Side-chain replacements in an antibody Fv against an MqsA family antitoxin

The target is a bacterial type II toxin-antitoxin system MqsA family antitoxin: MSDTSQICPICGGKKTKGKTTLSADLGSGVVVVREVEATICSQCGEEWIDDATARKLEDIVNDARVRQLQVEVAAMK

The starting Fv, numbered sequentially along each chain, is: VH: EVQLVESGGGLVQPGGSLRLSCATSGFTFEDYIMSWVRQPPGKALEWLGFIASKANGGTTEYSASVKGRFSISRDNSQSILYLQMNTLRAEDSATYYCARIDSELGALDYWGQGTSVTVSS VL: DIVMTQSPSSLAVSAGEKVTMSCKSSQSLYLSSYKQNALAWYQQKPGQSPKLLIYWASNRYSGVPDRFTGSGSGTDFTLTINGVQAEDLAVYYCKQSSDGYTFGGGTKLELK

Computed backbone of the complex, before any changes:
């Protein structure tokens, strides 16, 4: 199937599926999560992450916080 | 001054088709994202879709309620926005507005006066 | 899809009073690249087209009186009219622009 794009409702640019790297500050440390699935506007750069992906991110961040990690680099699975 | 004027509304039977026009003036039409919004009598506003600027390829996006039945197009040389409505149903009866999206505001900054569509068997 | 819920559906106040109405979204409307919430308010007077009132949750559109104040963030937004006037009789709609557009159901303002 060819690319299916949506229009960014703010700038009118093309929205495409991609992956991004996100970080969260734990206070005592930081967690960096790579390969997060997102929809990204090629023009303004805004990123949209669906609810299922956001929940997985919360789990990763919460696990790092409970373990009191100073630095953690994880990959989204 | 920015002006948006809808036309082409009227009475149509279920299953029929109708094309609405929105004549625009007072701005560089091809540079703007344009949108159609409808309002059934006594009910809330409902977004129908939008069409990107010429620079962004004039691509379209539709609400689920009309996708597959309605088509938005634009004539940048005449500064006219169109809504083609096919397979019309009674629930499509509404006042139809065209509106301009201002990217810096993230909002619909100018609206037309609307044109009435009644789908009646 | 993002669901927009407005409350109350209608209200009546006396001229000069303060009015507050609520708009809630099913998902956060915050856009990190813009550092803004993708929420607008529209006013529709009887027999007229809607007019833009507030954009980016709290910014007044050109010509909008300062008695209109938008506030809130994330999922909870408020429109306040401080000192309601007769010309404010209208239905007020919120609209999200984060994922397509969705209008709320509207709040009808009546004057006693």
């Amino acid at each position: 199937m060819s690319d299916t794009s949506q229009i960014c409702p703010i700038c009118g640019g093309k929205k495409t599926k991609g992956k991004t790297t996100l970080s969260a500050d734990l206070g005592s440390g930081v967690v960096v999560v790579r390969e997060v699935e997102a929809t990204i506007c090629s023009q303004c750069g805004e990123e949209w992450i669906d609810d299922a992906t956001a929940r997985k991110l919360e789990d990763i961040v919460n696990d790092a916080r409970v373990r009191q990690l100073q630095v953690e680099v994880a990959a989204m699975k | 001054e920015v002006q948006l004027v809808e036309s082409g509304g009227g009475l149509v039977q279920p299953g029929g088709s109708l094309r609405l026009s929105c004549a625009t003036s007072g701005f560089t039409f091809e540079d703007y994202i344009m949108s159609w919004v409808r309002q059934p009598p006594g009910k809330a506003l409902e977004w129908l879709g939008f069409i990107a600027s010429k620079a962004n390829g004039g691509t379209t996006e539709y609400s689920a309620s009309v996708k597959g039945r309605f088509s938005i197009s634009r004539d940048n040389s005449q500064s006219i926005l169109y809504l083609q409505m096919n397979t019309l149903r009674a629930e499509d009866s509404a006042t139809y507005y065209c509106a301009r999206i201002d990217s810096e505001l993230g909002a619909l900054d100018y609206w037309g006066q609307g044109t009435s569509v009644t789908v009646s068997s | 899809d993002i669901v927009m819920t407005q409350s109350p559906s209608s209200l009546a106040v006396s001229a000069g009073e303060k009015v507050t109405m609520s708009c809630k979204s099913s998902q956060s409307l915050y856009l990190s690249s813009y550092k803004q919430n993708a929420l607008a308010w529209y006013q529709q007077k009887p027999g007229q087209s809607p007019k833009l009132l507030i954009y980016w949750a709290s910014n007044r559109y050109s010509g909008v009186p300062d008695r209109f104040t938008g506030s809130g963030s994330g999922t909870d937004f408020t429109l306040t009219i401080n000192g309601v006037q007769a010309e404010d009789l209208a239905v007020y709609y919120c609209k999200q622009s984060s994922d397509g557009y969705t209008f709320g159901g509207g709040t009808k303002l009546e004057l006693k």

Every structure and binding outcome here is a prediction from a model of the interface, not a measurement.

1. Light S98F is predicted to be beneficial relative to the starting design. Serine hydrogen-bonds to target Trp48 through both backbone and side chain. Phenylalanine keeps the backbone bond and rests against the tryptophan, which may bury more surface, while light Asp99 gains a salt bridge to target Lys15. This variant becomes the reference, the design on which the next is built and judged.

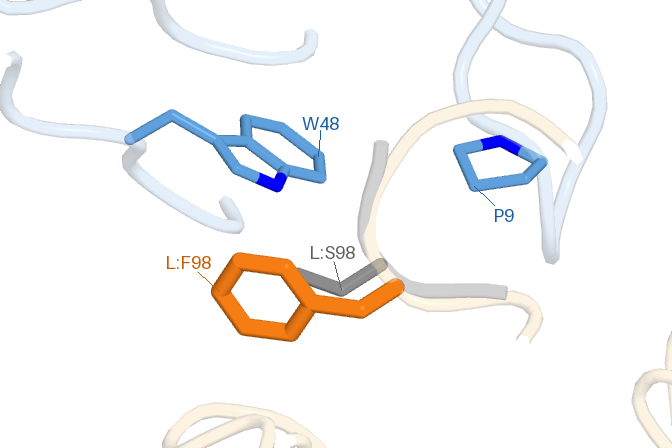
Light S98F beside target Pro9 and Trp48, with the old side chain gray, the new one orange and target residues blue. Only one of the repeated predictions is pictured each time, with dashes for its possible hydrogen bonds; the text counts only contacts that most of the models share.

2. Light F98N leaves predicted affinity about the same. Asparagine trades the packing against target Trp48 for a side-chain hydrogen bond, and the salt bridge to target Lys15 disappears, along with heavy-chain contacts to target Ile7 and Ile10. Neither the ring nor that bridge therefore seems essential. The reference keeps phenylalanine.

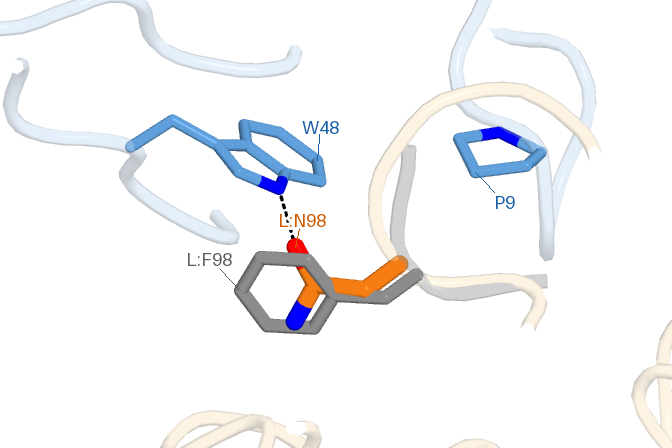
Light F98N with target Pro9 and Trp48.

3. Heavy E104S is predicted to be neutral. Neither side chain makes a lasting target contact from this CDR-H3 position, which probably explains why removing the charge matters little. Glutamate stays.

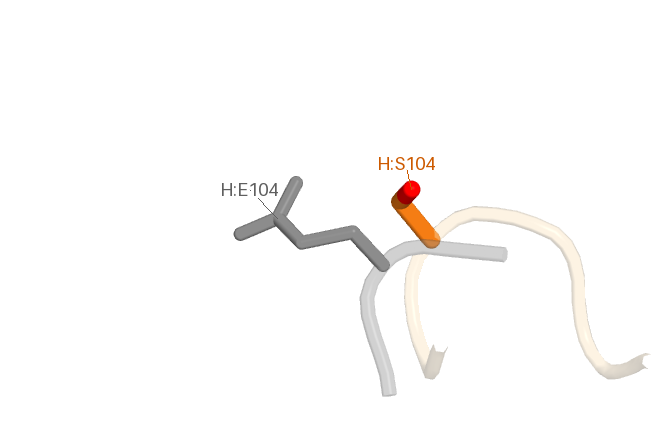
Heavy E104S, with no target residue near enough to be drawn.

4. With heavy A107G and light S32I, S33R and Y34H, the modelled interaction gets stronger. In CDR-L1, light Arg33 gives up serine's side-chain hydrogen bond to target Glu46 but lies along the target strand from Gly45 to Glu47, an acidic stretch that should suit its charge. Light His34 keeps tyrosine's packing against target Ile10 and Cys44 and adds backbone and side-chain bonds to Glu46. Light Ile32 retains a backbone bond to that glutamate, and heavy position 107 has no stable contact before or after. Heavy Ser103 and light Tyr101 lose contacts with target Ile10 and Pro9, respectively. All four replacements enter the reference, though none can be credited alone.

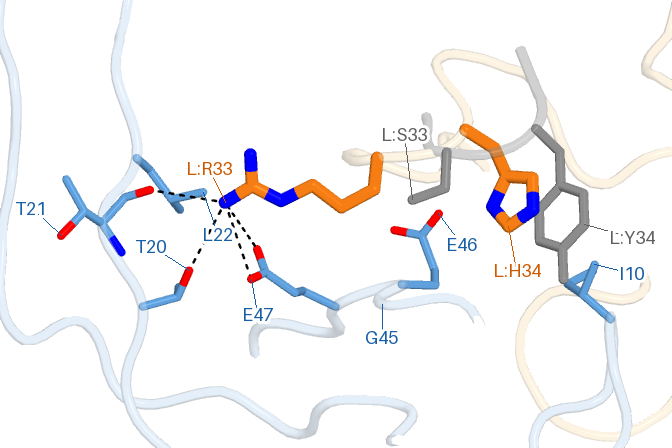
Light S33R and Y34H with target Ile10, Thr20, Gly45, Glu46 and Glu47.

5. Predicted affinity increases with heavy I101F. Isoleucine has no steady partner on the target, whereas the larger phenylalanine reaches from CDR-H3 to target Ile10, plausibly enclosing that hydrophobic side chain more fully. Heavy Asn56, heavy Ser103 and light Tyr101 gain hydrogen bonds to the target backbone at Cys11, Ile10 and Pro9, respectively, although heavy Glu61 lets go of target Ile7. The replacement is carried forward.

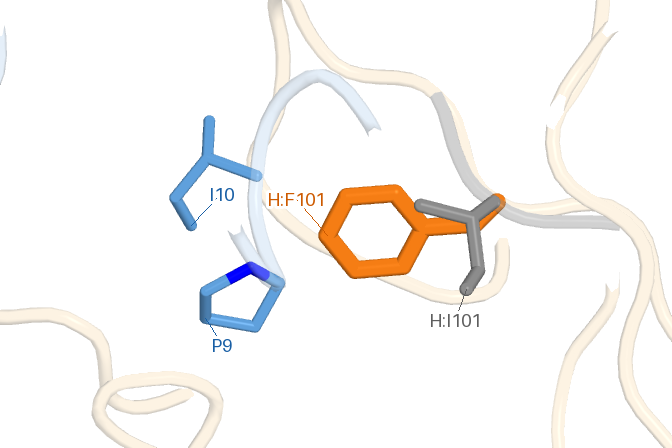
Heavy I101F with target Pro9 and Ile10.

6. The variant combining heavy F101P and S103D with light S97R and D99Y ranks worse. Heavy Pro101 loses the packing against target Ile10, and heavy Asp103 touches Ile10 and Cys11 without serine's hydrogen bond. Light Arg97 bonds to the backbone of target Pro9 and Ile10, while light Tyr99 reaches target Met1, Asp3 and Trp48. The added contacts bring no net benefit, but the blame cannot be assigned to one replacement. None is kept.

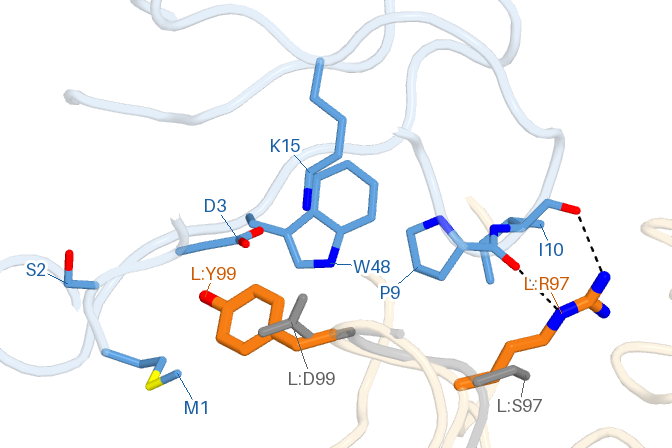
Light D99Y and S97R with target Met1, Asp3, Pro9, Ile10, Lys15 and Trp48.

7. Heavy F101A and S103D together with light L31D and I32L are predicted to be strongly deleterious. The model finds no reliable arrangement for this complex, so the new contacts are unknown. In the reference, heavy Phe101 and light Leu31 both touch target Ile10, and the leucine also meets target Glu46 and Trp48. Stripping this hydrophobic cover and placing an acid near a glutamate are plausible causes. The reference stands.

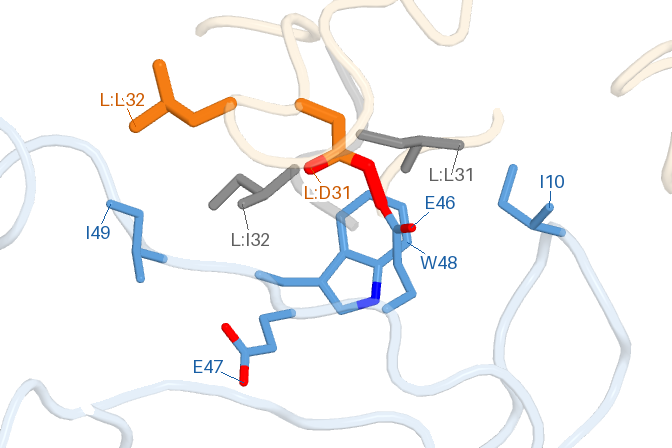
Light L31D and I32L with target Ile10, Glu46, Glu47, Trp48 and Ile49.

8. Light S97R alone makes the modelled interaction much weaker. Serine only grazes target Pro9 and Ile10. Arginine packs against Ile10 and bonds to its backbone, but heavy Asn56 and Ser103 lose their hydrogen bonds to the same target loop. The bulky, charged side chain may disturb how that loop sits against the heavy chain. Serine is retained.

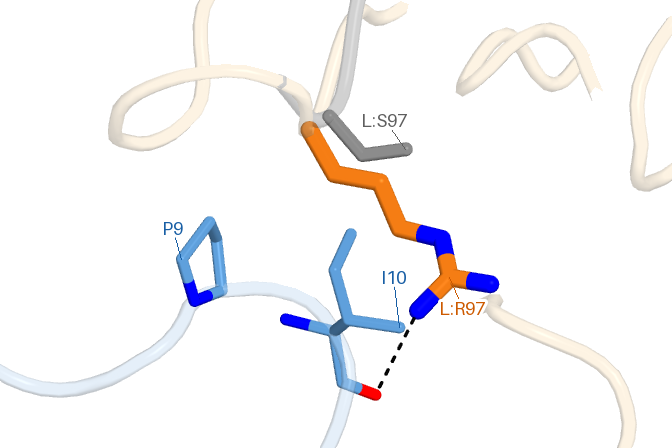
Light S97R with target Pro9 and Ile10.

9. Light Y101W ranks level with the reference. Both residues hydrogen-bond to the backbone of target Pro9, but tryptophan lacks tyrosine's packing against the proline. The shared bond may be the more important part of this CDR-L3 contact. Tyrosine stays.

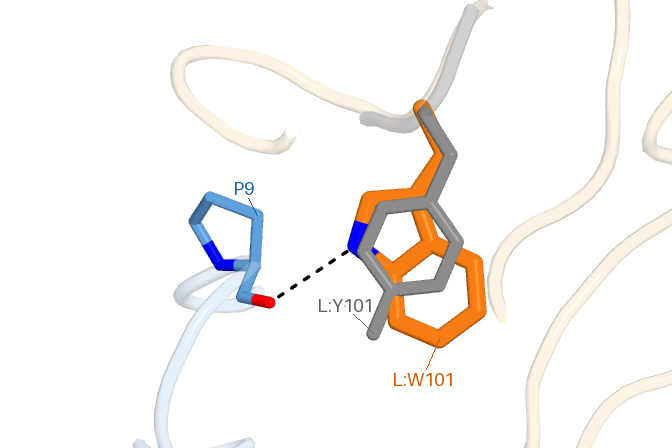
Light Y101W with target Pro9.

10. Light D99E is expected neither to help nor to hurt. Aspartate lies at the fringe of target Ser5, Pro9 and Lys15. The longer glutamate contacts Ser5 and bonds to its backbone, but a bond so near the target's chain end may be worth little. It is not adopted.

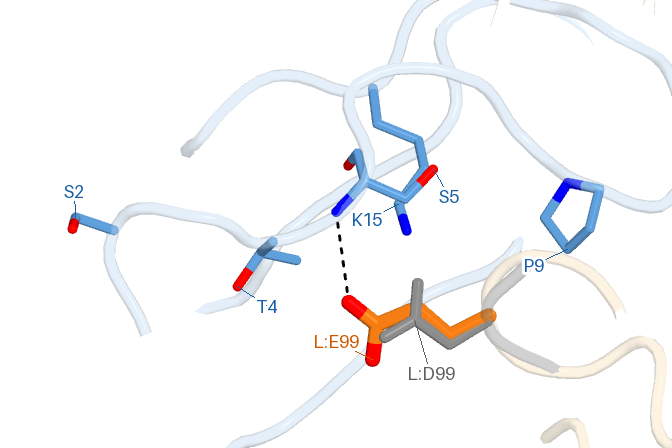
Light D99E with target Ser2, Thr4, Ser5, Pro9 and Lys15.

11. Predicted affinity holds steady with light F98K. Lysine preserves both the backbone bond and the packing with target Trp48, although light Leu31 loses touch with that residue. A long side chain ending in a positive charge can lie favorably against an aromatic ring, which may let it stand in for phenylalanine. The reference is unchanged.

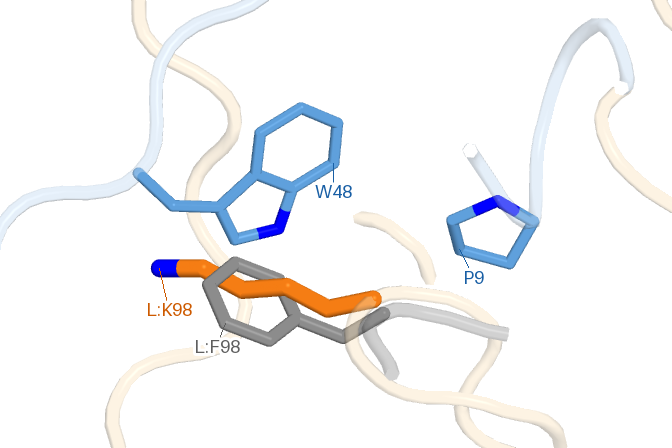
Light F98K with target Pro9 and Trp48.

12. Heavy S103T is predicted to be neutral. Threonine keeps the hydrogen bond to the backbone of target Ile10 and, with its extra methyl group, adds packing against Ile10 and Cys11. That extra contact appears to offer little, and serine remains.

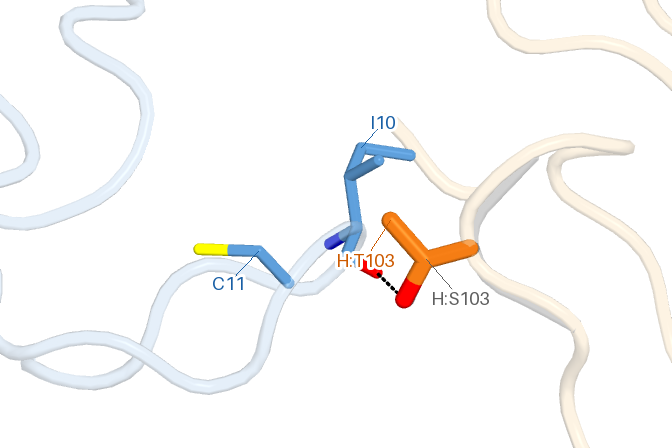
Heavy S103T with target Ile10 and Cys11.

13. Predicted affinity decreases with light F98L. Leucine still bonds through its backbone to target Trp48 and packs against it, and light His34 even gains packing with target Glu46. These contacts do not explain the loss. Since asparagine and lysine are tolerated here, hydrophobicity alone is a poor guide. Phenylalanine is kept.

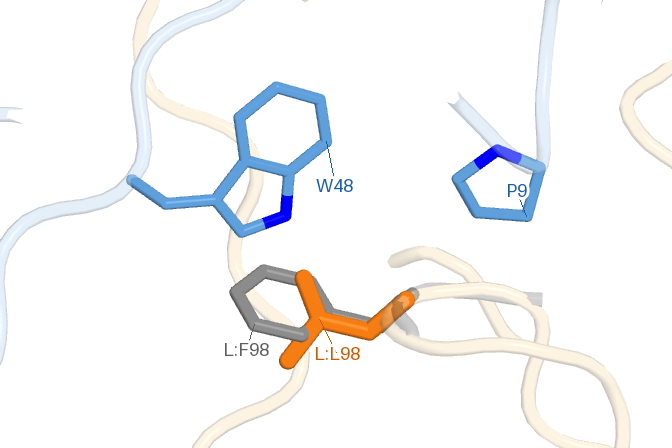
Light F98L with target Pro9 and Trp48.

14. Combining heavy A52V and F101V with light R33A and F98S is expected to hurt. Heavy Val52 gains packing against target Ile7 and Gly12, but heavy Val101 falls short of target Ile10. Light Ala33 holds on to target Glu46 while losing the reference arginine's hydrogen bond to Thr20, salt bridge to Glu47 and wider packing along the strand. Light Ser98 returns to a side-chain hydrogen bond with target Trp48. The losses at heavy 101 and light 98 agree with earlier single replacements, though their shares here are unknown. The variant is set aside.

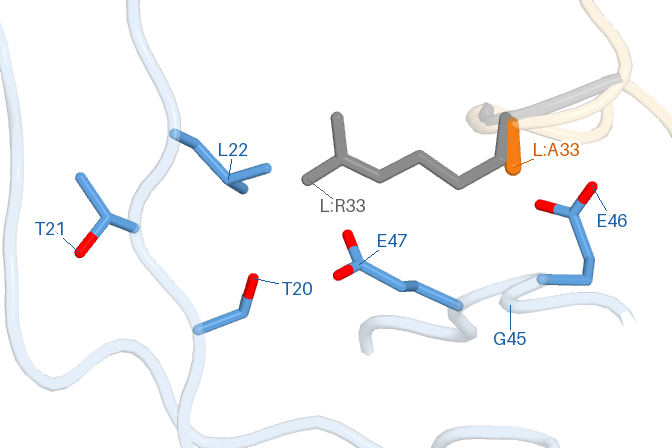
Light R33A with target Thr20, Thr21, Leu22, Gly45, Glu46 and Glu47.

15. Heavy S103R leaves the modelled interaction about as strong as before. Arginine loses the bond to the backbone of target Ile10 and instead leans on Ile10 and Cys11, so packing may compensate for the bond. The reference retains serine.

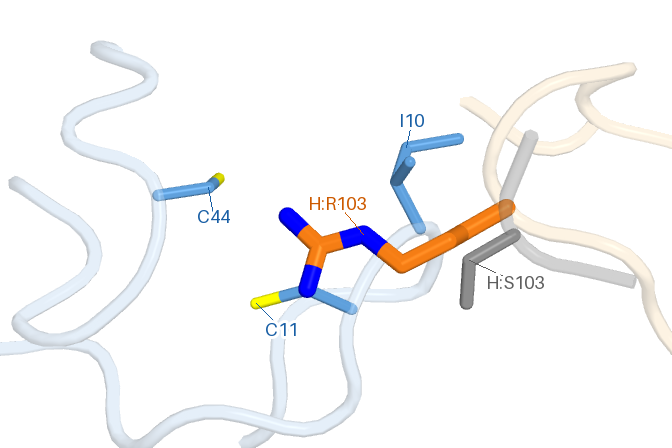
Heavy S103R with target Ile10, Cys11 and Cys44.

16. The variant carrying heavy S103V and light H34F, F98Y and D99L ranks far worse. Light Phe34 keeps the packing against target Ile10 and Cys44 and the backbone bond to Glu46, but cannot make histidine's side-chain bond to that glutamate. Heavy Val103 swaps its hydrogen bond for packing with target Ile10, and light Arg33 loses packing with target Glu47. Light Tyr98 and Leu99 make much the same contacts as their predecessors. Leaving the glutamate short of a polar partner is a plausible cause, but it is not tested alone. None of these replacements is kept.

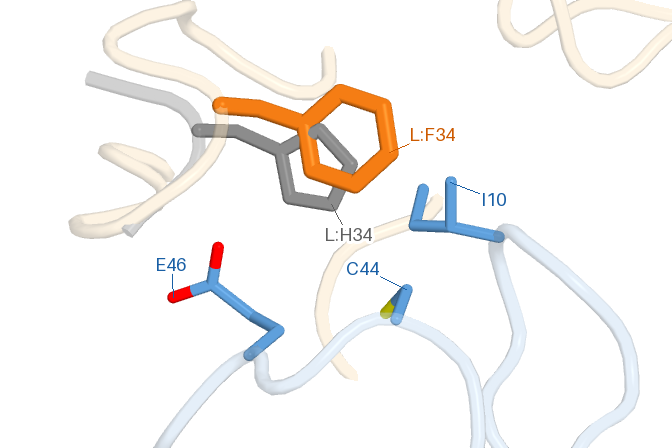
Light H34F with target Ile10, Cys44 and Glu46.

The best design overall is variant 5, carrying heavy I101F and A107G and light S32I, S33R, Y34H and S98F. It ranks far better than the start, and its interface is predicted with moderate confidence.

Its sequence is: VH: EVQLVESGGGLVQPGGSLRLSCATSGFTFEDYIMSWVRQPPGKALEWLGFIASKANGGTTEYSASVKGRFSISRDNSQSILYLQMNTLRAEDSATYYCARFDSELGGLDYWGQGTSVTVSS VL: DIVMTQSPSSLAVSAGEKVTMSCKSSQSLYLIRHKQNALAWYQQKPGQSPKLLIYWASNRYSGVPDRFTGSGSGTDFTLTINGVQAEDLAVYYCKQSFDGYTFGGGTKLELK

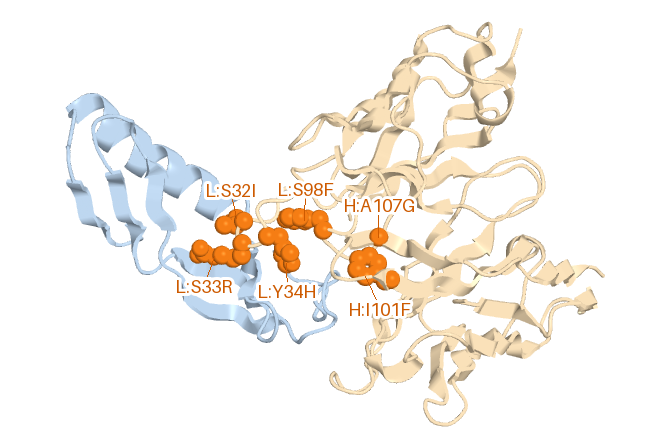
The whole final complex, with the target pale blue, the binder pale orange and side chains that differ from the start as orange spheres.

The predictions favor a binder that holds both the target loop from Pro9 to Gly12 and the target strand from Gly45 to Trp48. At the loop, they favor hydrophobic cover around target Ile10, supplied by phenylalanine at heavy 101 alongside light Leu31 and Trp56. Heavy Ile33 and Phe50 add packing, while heavy Asn56, heavy Ser103 and light Tyr101 bond to the loop's backbone.

At the strand, the favored design bonds to target Glu46 through the backbone of light 32 to 34. It has a long, positive side chain at light 33 and a hydrogen-bonding ring at light 34, though the evidence for both comes from combined replacements. Light 98 bonds through its backbone to target Trp48, with phenylalanine, asparagine or lysine favored over serine or leucine.

Heavy 103, heavy 104, light 99 and light 101 accept the single replacements tried without predicted gain. The clearest thing to avoid is arginine at light 97, despite its added contacts. With less certainty, the predictions also argue against shrinking heavy 101, putting an acid at light 31 or removing the polar partners of target Glu46 and Glu47.